Antibody variants against a bacterial UBP-type domain

The surface covered by this antibody Fv was a short helix, with the loops and strand residues around it, on a bacterial UBP-type domain-containing protein. Every structure and binding effect here was computed, so each is a plausible guess rather than a measurement.

Target sequence: MPAPTATPQADRCQECGSTWNLRLCATCGHVGCCESQHGDARTHALASGHPVIYQMPAESGFIWCYAERRYVG

Starting antibody: VH: QVQLVQSGAEVKKPGSSVKVSCKASGYTFDDYYLHWVRQAPGQGLEWIGVILPGNDLDAYNQKFKGRATITADKSTSTAYMELSSLRSEDTAVYYCARSPPYYTDDKGSFDVWGQGTLVTVSS VL: QIQLTQSPSSLSASVGDRVTITCSASSSLNYVYWYQQKPGKAPKAWIYKTSNLESGVPSRFSGSGSGTDYTLTISSLQPEDFATYYCQQNHYSPITFGGGTKVEIK

Predicted complex (target, then binder):
């Protein structure tokens, strides 16, 4: 299974503190919550221009590209 | 000649809405992130939100609590920011600014800015 | 949200002086951006990802830092460097800017 290109910077959403259904930014290691919560991972992706996230835990999670609106892999 | 040209200054009453336009030229409008940033008189910069026009994907600063709506018209290469339920503290210069496409060298800076649109909210 | 505290808020210096502006983040960042703004004009991209000069920025400007502490330095201040300089982060949502540092000539 492909490893993420960045190490998670936190064990929870860096904006809101959620520990549930987290996304890892493949570029910088930002950890954000999913869209069913506050959508911090999506907002980070658009704000930073880092379009690819891994569902955490990254070893078994999906890979998503916000900019292309598709799964990768 | 990459340019972002914004609509003219507006004077609004509290409780109303404003829609500011930002017309892009000289680059592929669909591919660049387009942000809205405001600056109250004599103060710093505040980010409102972003759109990726090619797939109409947007995101917002939570502070604006659904008052801000960012849209894009690809056929005219024009982005819009609408702010509703205006208050006096919304008085500011509103800027549009682009940042690089997701497929380029990951610079991430706001490399081109519009000239700004003064919105004054007064009774 | 992440607060970026710039210091000093304003400074006066002479042509030829070395000027240092700091940007302190309330949480650790990967990098910051710097913008130059002159009165009545939109900001200009100046330094990206902490230390990379935007095209056309004179080599007397430099940026450095990591974690929570970042700096912009002008090695020999020139009259055209009068402006307010803003740092910006995009690692945390929402994007935030520092309060700015106004650079004036004595």
């Amino acid at each position: 299974m492909p490893a993420p290109t960045a190490t998670p910077q936190a064990d929870r959403c860096q904006e809101c503190g959620s520990t549930w259904n987290l996304r890892l930014c493949a570029t910088c290691g930002h950890v954000g919550c999913c869209e069913s919560q506050h959508g911090d991972a999506r907002t980070h992706a658009l704000a930073s221009g880092h379009p690819v996230i891994y569902q955490m835990p990254a070893e078994s999670g999906f890979i998503w590209c916000y900019a292309e609106r598709r799964y990768v892999g | 000649q990459v340019q972002l040209v914004q609509s003219g200054a507006e004077v609004k009453k509290p409780g109303s809405s404003v829609k500011v336009s930002c017309k892009a030229s000289g680059y592929t409008f669909d591919d660049y992130y387009l942000h809205w940033v405001r600056q109250a008189p004599g103060q710093g910069l505040e980010w409102i939100g972003v759109i990726l026009p090619g797939n109409d994907l947007d995101a917002y600063n939570q502070k604006f609590k659904g008052r801000a709506t960012i849209t894009a018209d690809k056929s005219t290469s024009t982005a819009y920011m609408e702010l509703s339920s205006l208050r006096s503290e919304d008085t500011a210069v509103y800027y549009c600014a682009r940042s690089p496409p997701y497929y380029t060298d990951d610079k991430g800076s706001f490399d081109v800015w519009g000239q700004g649109t003064l919105v004054t909210v007064s009774s | 949200q992440i607060q970026l505290t710039q210091s000093p808020s304003s400074l006066s210096a002479s042509v030829g002086d070395r000027v240092t502006i700091t940007c302190s983040a309330s949480s650790s960042l990967n990098y910051v951006y710097w913008y130059q703004q002159k009165p009545g004009k939109a900001p200009k991209a100046w330094i990206y990802k902490t230390s990379n000069l935007e095209s056309g920025v004179p080599s007397r400007f430099s940026g450095s830092g990591s974690g929570t502490d970042y700096t912009l330095t002008i090695s020999s201040l020139q009259p055209e460097d009068f402006a307010t300089y803003y740092c910006q982060q995009n690692h945390y949502s929402p994007i935030t800017f520092g309060g700015g540092t106004k650079v004036e000539i004595k």

Numbering runs sequentially along each chain rather than by an antibody scheme. Antibody residues are marked heavy or light, and the rest belong to the target. At the start, heavy Y33, V50, L57 and A59 gathered around L46 on the target helix, while heavy H35, heavy W47 and light I95 met its neighbour A47. CDR-L3 also reached target Q9, Q14, E15 and H30. Each round made one mutation in the incumbent, the best design so far.

Round 1. Heavy Y33T, in CDR-H1, underperformed the starting design in silico. The tyrosine had rested against target L46 and G49, whereas threonine only grazed L46. Heavy Y102 picked up G49 but let go of target E68, and heavy L52 and A59 lost target A67 and L46, respectively. Threonine was probably too short to replace the ring, and tyrosine stayed.

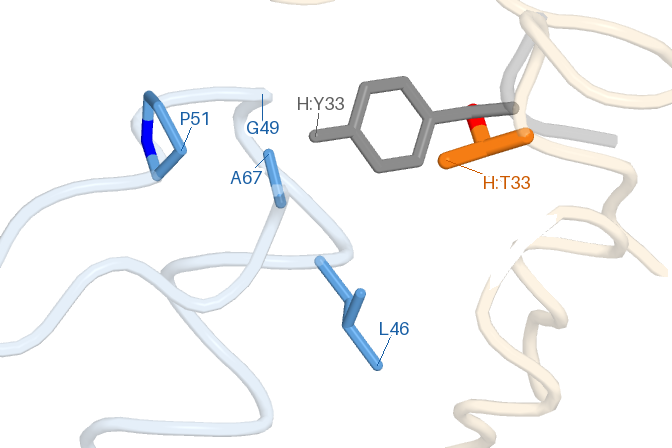
Heavy Y33T, with the old side chain in gray, the new one in orange, and target L46, G49, P51 and A67 in blue. Here and below, any dashes link polar atoms that lie close in one sampled model; some don't hold up in repeat predictions, and the text doesn't count them.

Round 2. Heavy A59W, in CDR-H2, was expected to reduce affinity sharply. Alanine had sat against T43 and L46 on the target helix, and with tryptophan the antibody could not be placed reliably. Presumably a space suited to a methyl group could not take an indole ring.

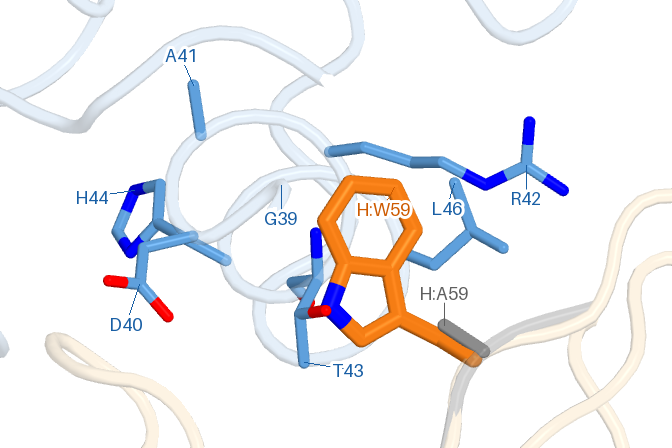
Heavy A59W, laid onto the incumbent's pose, near target R42, T43 and L46.

Round 3. Light I95F, in CDR-L3, underperformed by a wide margin in silico. Isoleucine had contacted target A47, but the variant gave no trustworthy binding arrangement. Both side chains are hydrophobic, so the ring's size and shape were the likelier problem.

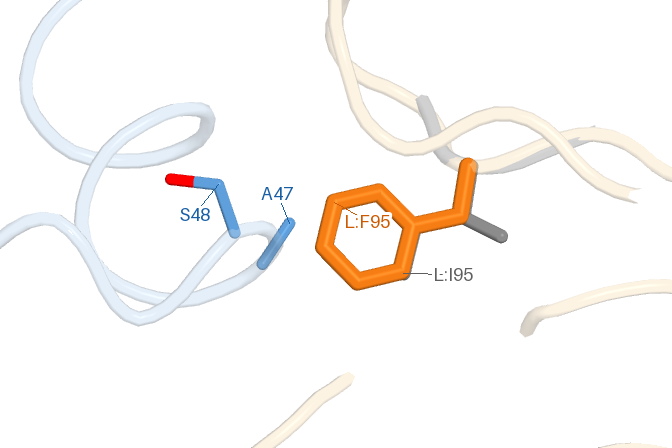
Light I95F, superimposed on the incumbent's pose, beside target A47 and S48.

Round 4. Heavy S99I, in CDR-H3, was expected to enhance affinity, and the variant became the incumbent. Serine had made no consistent target contact, while isoleucine brushed target A47 and S48. Light N90 gained a backbone hydrogen bond to target H44 and light H91 settled against target Q9, although heavy-chain packing on target Y66, A67 and E68 was lost. With so little direct contact, isoleucine may have helped by adjusting the neighbouring loops.

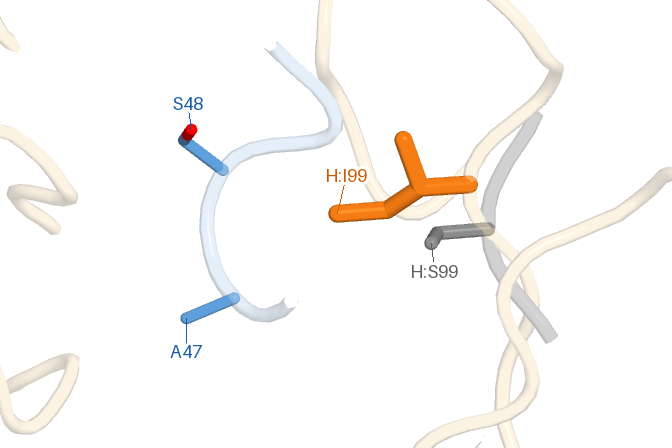
Heavy S99I with target A47 and S48.

Round 5. With heavy N55G, in CDR-H2, the design greatly underperformed the new incumbent in silico. Asparagine had hydrogen-bonded to the backbone of target Y66 and A67 and leaned on R69. Glycine kept only a bond from its own backbone to R69, suggesting that the amide side chain had anchored this target loop.

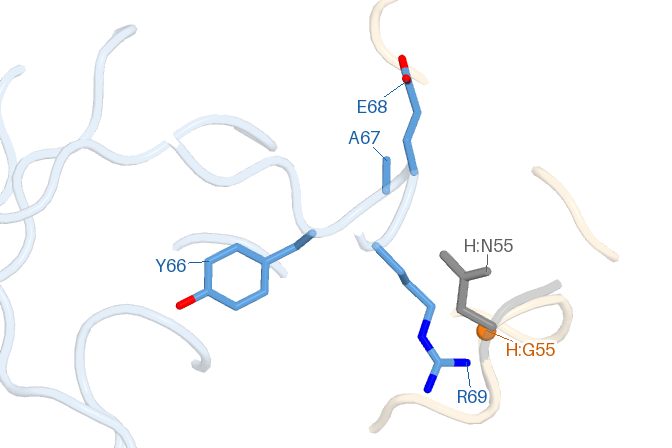
Heavy N55G beside target Y66, A67, E68 and R69.

Round 6. Heavy V50I, in CDR-H2, was expected to reduce affinity substantially. Valine had packed against target L46, and isoleucine left the modelled complex uncertain. The side chains differ by just one methylene group, which pointed to a very tight fit.

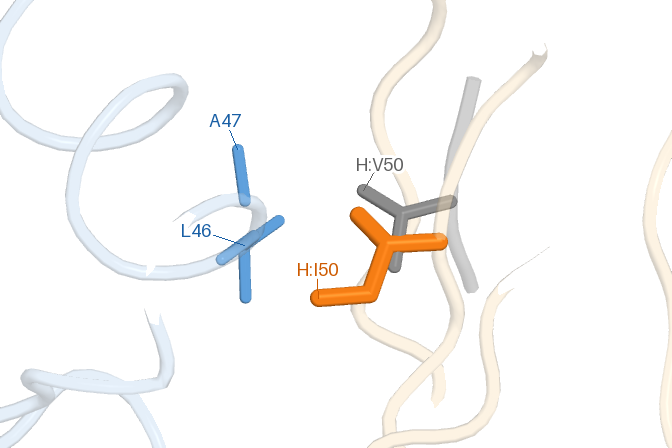
Heavy V50I near target L46 and A47.

Round 7. Light H91L, in CDR-L3, outperformed the incumbent in silico and was carried forward. Histidine had contacted target Q9, C28 and H30 and hydrogen-bonded to Q14. Leucine retained only the H30 packing and the backbone bond to target H44. Elsewhere, heavy L57 regained target Y66 and light N90 lost target S48. These contacts did not readily explain the gain, though a nonpolar side chain may have been easier to bury.

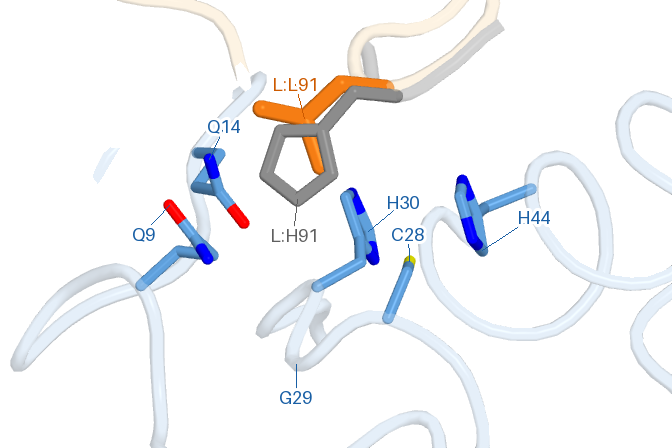
Light H91L among target Q9, Q14, C28, H30 and H44.

Round 8. Heavy H35L, in CDR-H1, underperformed severely in silico. Histidine had lain against target A47, and no dependable pose emerged with leucine. The flat ring or its polar nitrogens may have supported this part of the binding site, but the cause remained unclear.

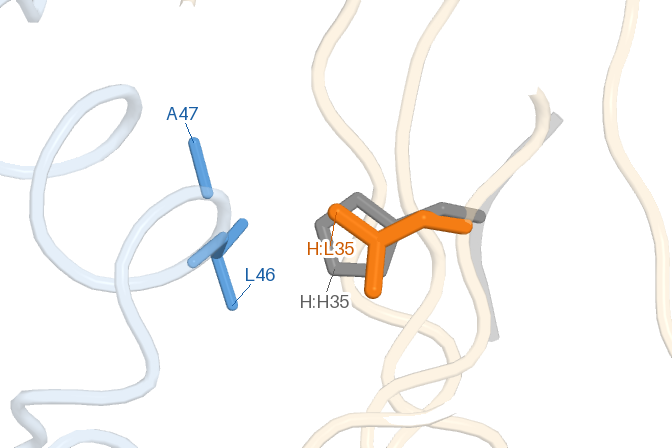
Heavy H35L with target L46 and A47.

Round 9. Light S93H, in CDR-L3, was expected to enhance affinity and joined the incumbent. Like serine, histidine touched target E15 and bonded to it through the backbone. It also reached D40 and T43 on the target helix and hydrogen-bonded to D40. A longer polar side chain apparently suited the space between these acidic residues.

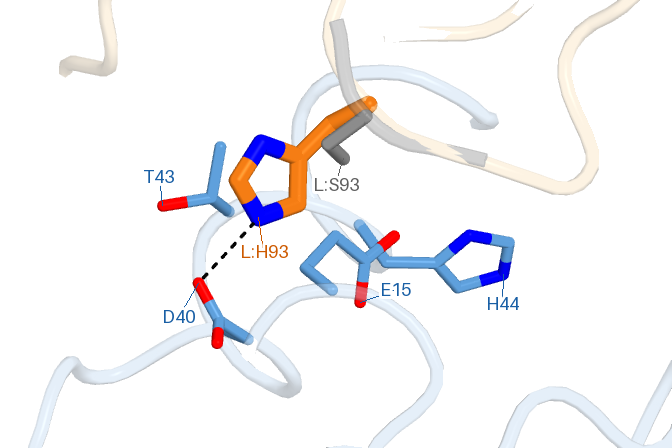
Light S93H beside target E15, D40, T43 and H44.

Round 10. Light L91G underperformed in silico, so leucine stayed. In the incumbent, leucine packed against target Q9 and H30 and made a backbone bond to H44. Glycine merely skimmed these residues and Q14. A new hydrogen bond from light N30 to the backbone of target C28 seemingly could not make up for that loss.

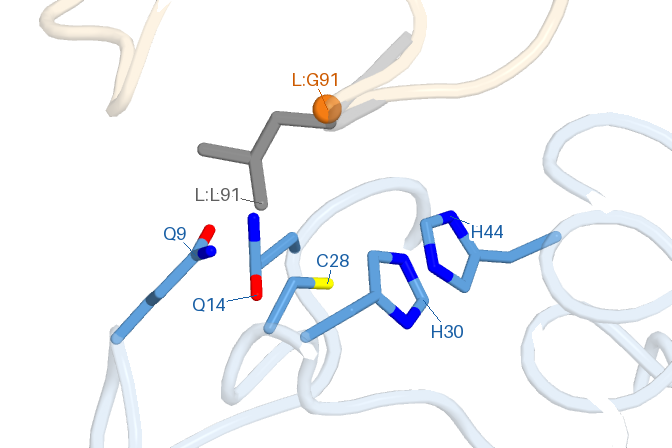
Light L91G near target Q9, Q14, C28, H30 and H44.

Round 11. Light N30V, in CDR-L1, was expected to leave affinity about unchanged and was not kept. Asparagine by then made only glancing contact with target Q9 and C28. Valine rested on Q9, while light N90 and L91 gained target S48 and C28, respectively. The extra packing brought no clear predicted benefit.

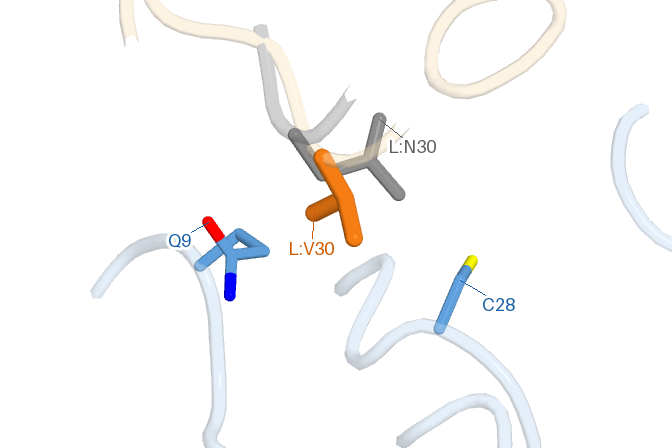
Light N30V with target Q9 and C28.

Round 12. Heavy L57R, in CDR-H2, was expected to reduce affinity greatly. Leucine had nestled among target L46, Y66 and R69, whereas arginine yielded no convincing complex. A positive charge near target R42 and R69 may have been repelled, besides spoiling the hydrophobic packing.

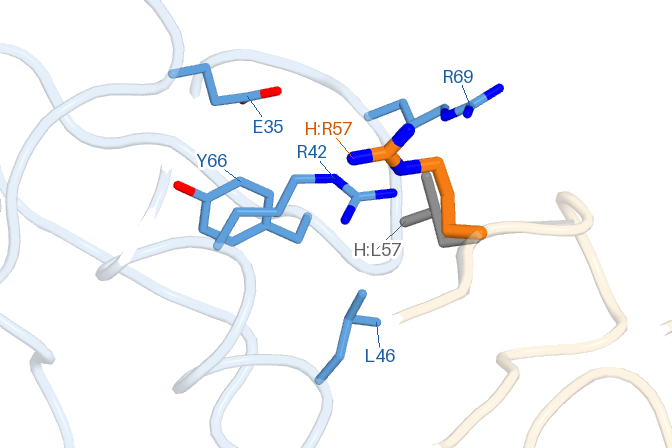
Heavy L57R, laid onto the incumbent's pose, among target E35, R42, L46, Y66 and R69.

Round 13. Light N90S, in CDR-L3, roughly matched the incumbent in silico, and asparagine stayed. Its backbone had bonded to target H44, while serine only brushed H44 and S48. Neither that bond nor the amide side chain appeared essential.

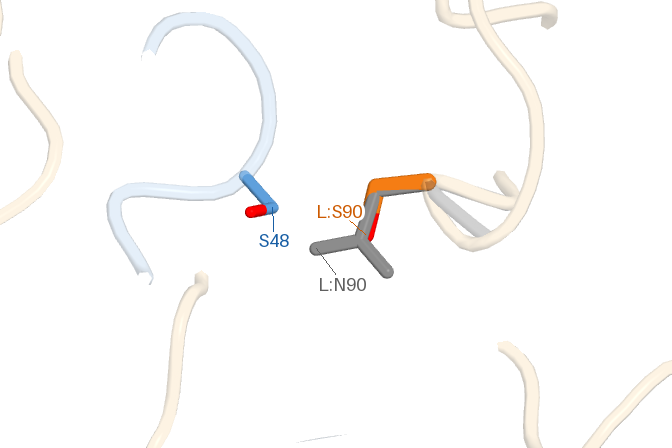
Light N90S beside target S48.

Round 14. Light L91Q underperformed the incumbent in silico. Glutamine kept leucine's packing on target Q9 and backbone bond to H44, and added a hydrogen bond to Q9, but it lost H30. Light N90 also traded its bond to target H44 for contact with S48. As with histidine, an extra polar bond seemed worth less here than nonpolar packing.

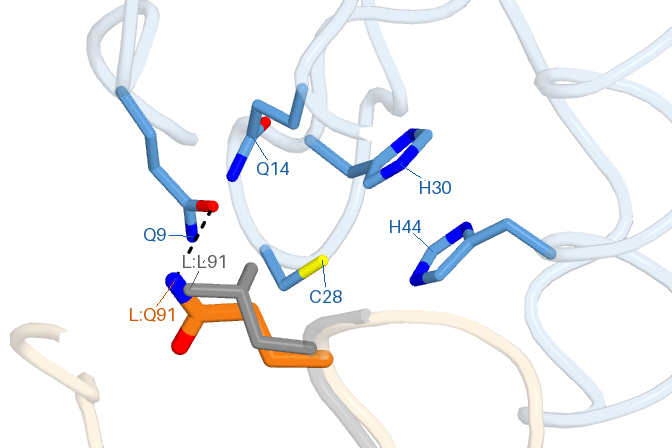
Light L91Q among target Q9, Q14, C28, H30 and H44.

Round 15. Heavy V50F was expected to reduce affinity steeply. Valine's contact with target L46 gave way to a complex that could not be modelled with confidence. Together with the isoleucine result, this suggested there was little room for anything larger than valine.

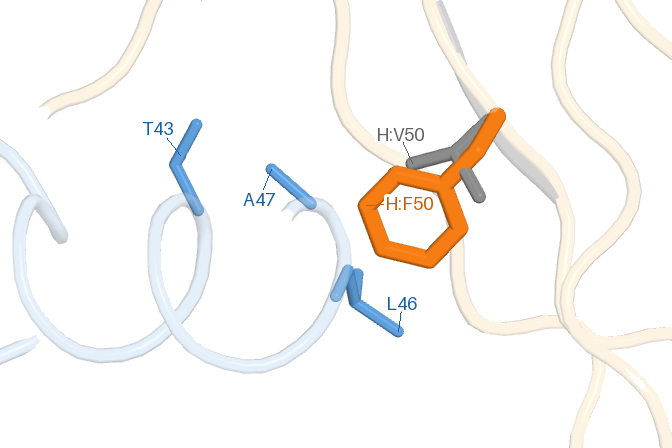
Heavy V50F, superimposed on the incumbent's pose, near target T43, L46 and A47.

The best design combined heavy S99I, light H91L and light S93H. It far outperformed the start in silico, and its interface was predicted with confidence.

Final antibody: VH: QVQLVQSGAEVKKPGSSVKVSCKASGYTFDDYYLHWVRQAPGQGLEWIGVILPGNDLDAYNQKFKGRATITADKSTSTAYMELSSLRSEDTAVYYCARIPPYYTDDKGSFDVWGQGTLVTVSS VL: QIQLTQSPSSLSASVGDRVTITCSASSSLNYVYWYQQKPGKAPKAWIYKTSNLESGVPSRFSGSGSGTDYTLTISSLQPEDFATYYCQQNLYHPITFGGGTKVEIK

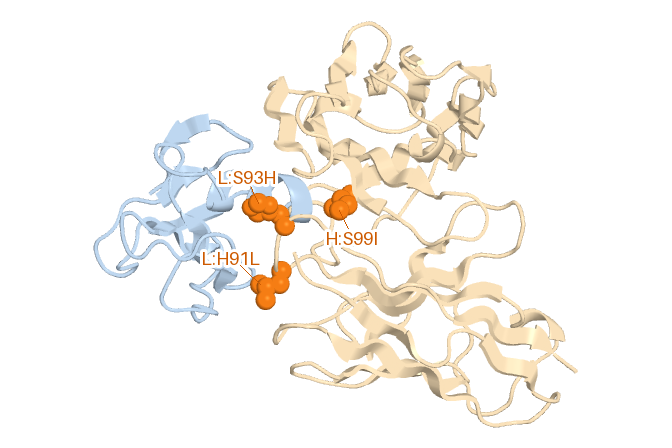
The whole final complex, with the target in pale blue, the antibody in pale orange, and side chains that differ from the start as orange spheres.

What did this target want from a binder? Around target L46 and A47, the predictions favored a close fit: small side chains at heavy V50 and A59, rings at heavy Y33 and H35, and aliphatic side chains at heavy L57 and light I95. They also preferred isoleucine to serine at heavy position 99. Farther out, they favored the amide of heavy N55 against the target backbone at A67, nonpolar light L91 against target H30, and light H93 as a hydrogen-bonding partner for target D40. Light positions 30 and 90 each tolerated the one alternative tried.

The predictions argued against adding bulk at heavy 50, heavy 59 or light 95, placing a positive charge at heavy 57, replacing the ring at heavy 35, or trimming the side chains at heavy 33, heavy 55 and light 91.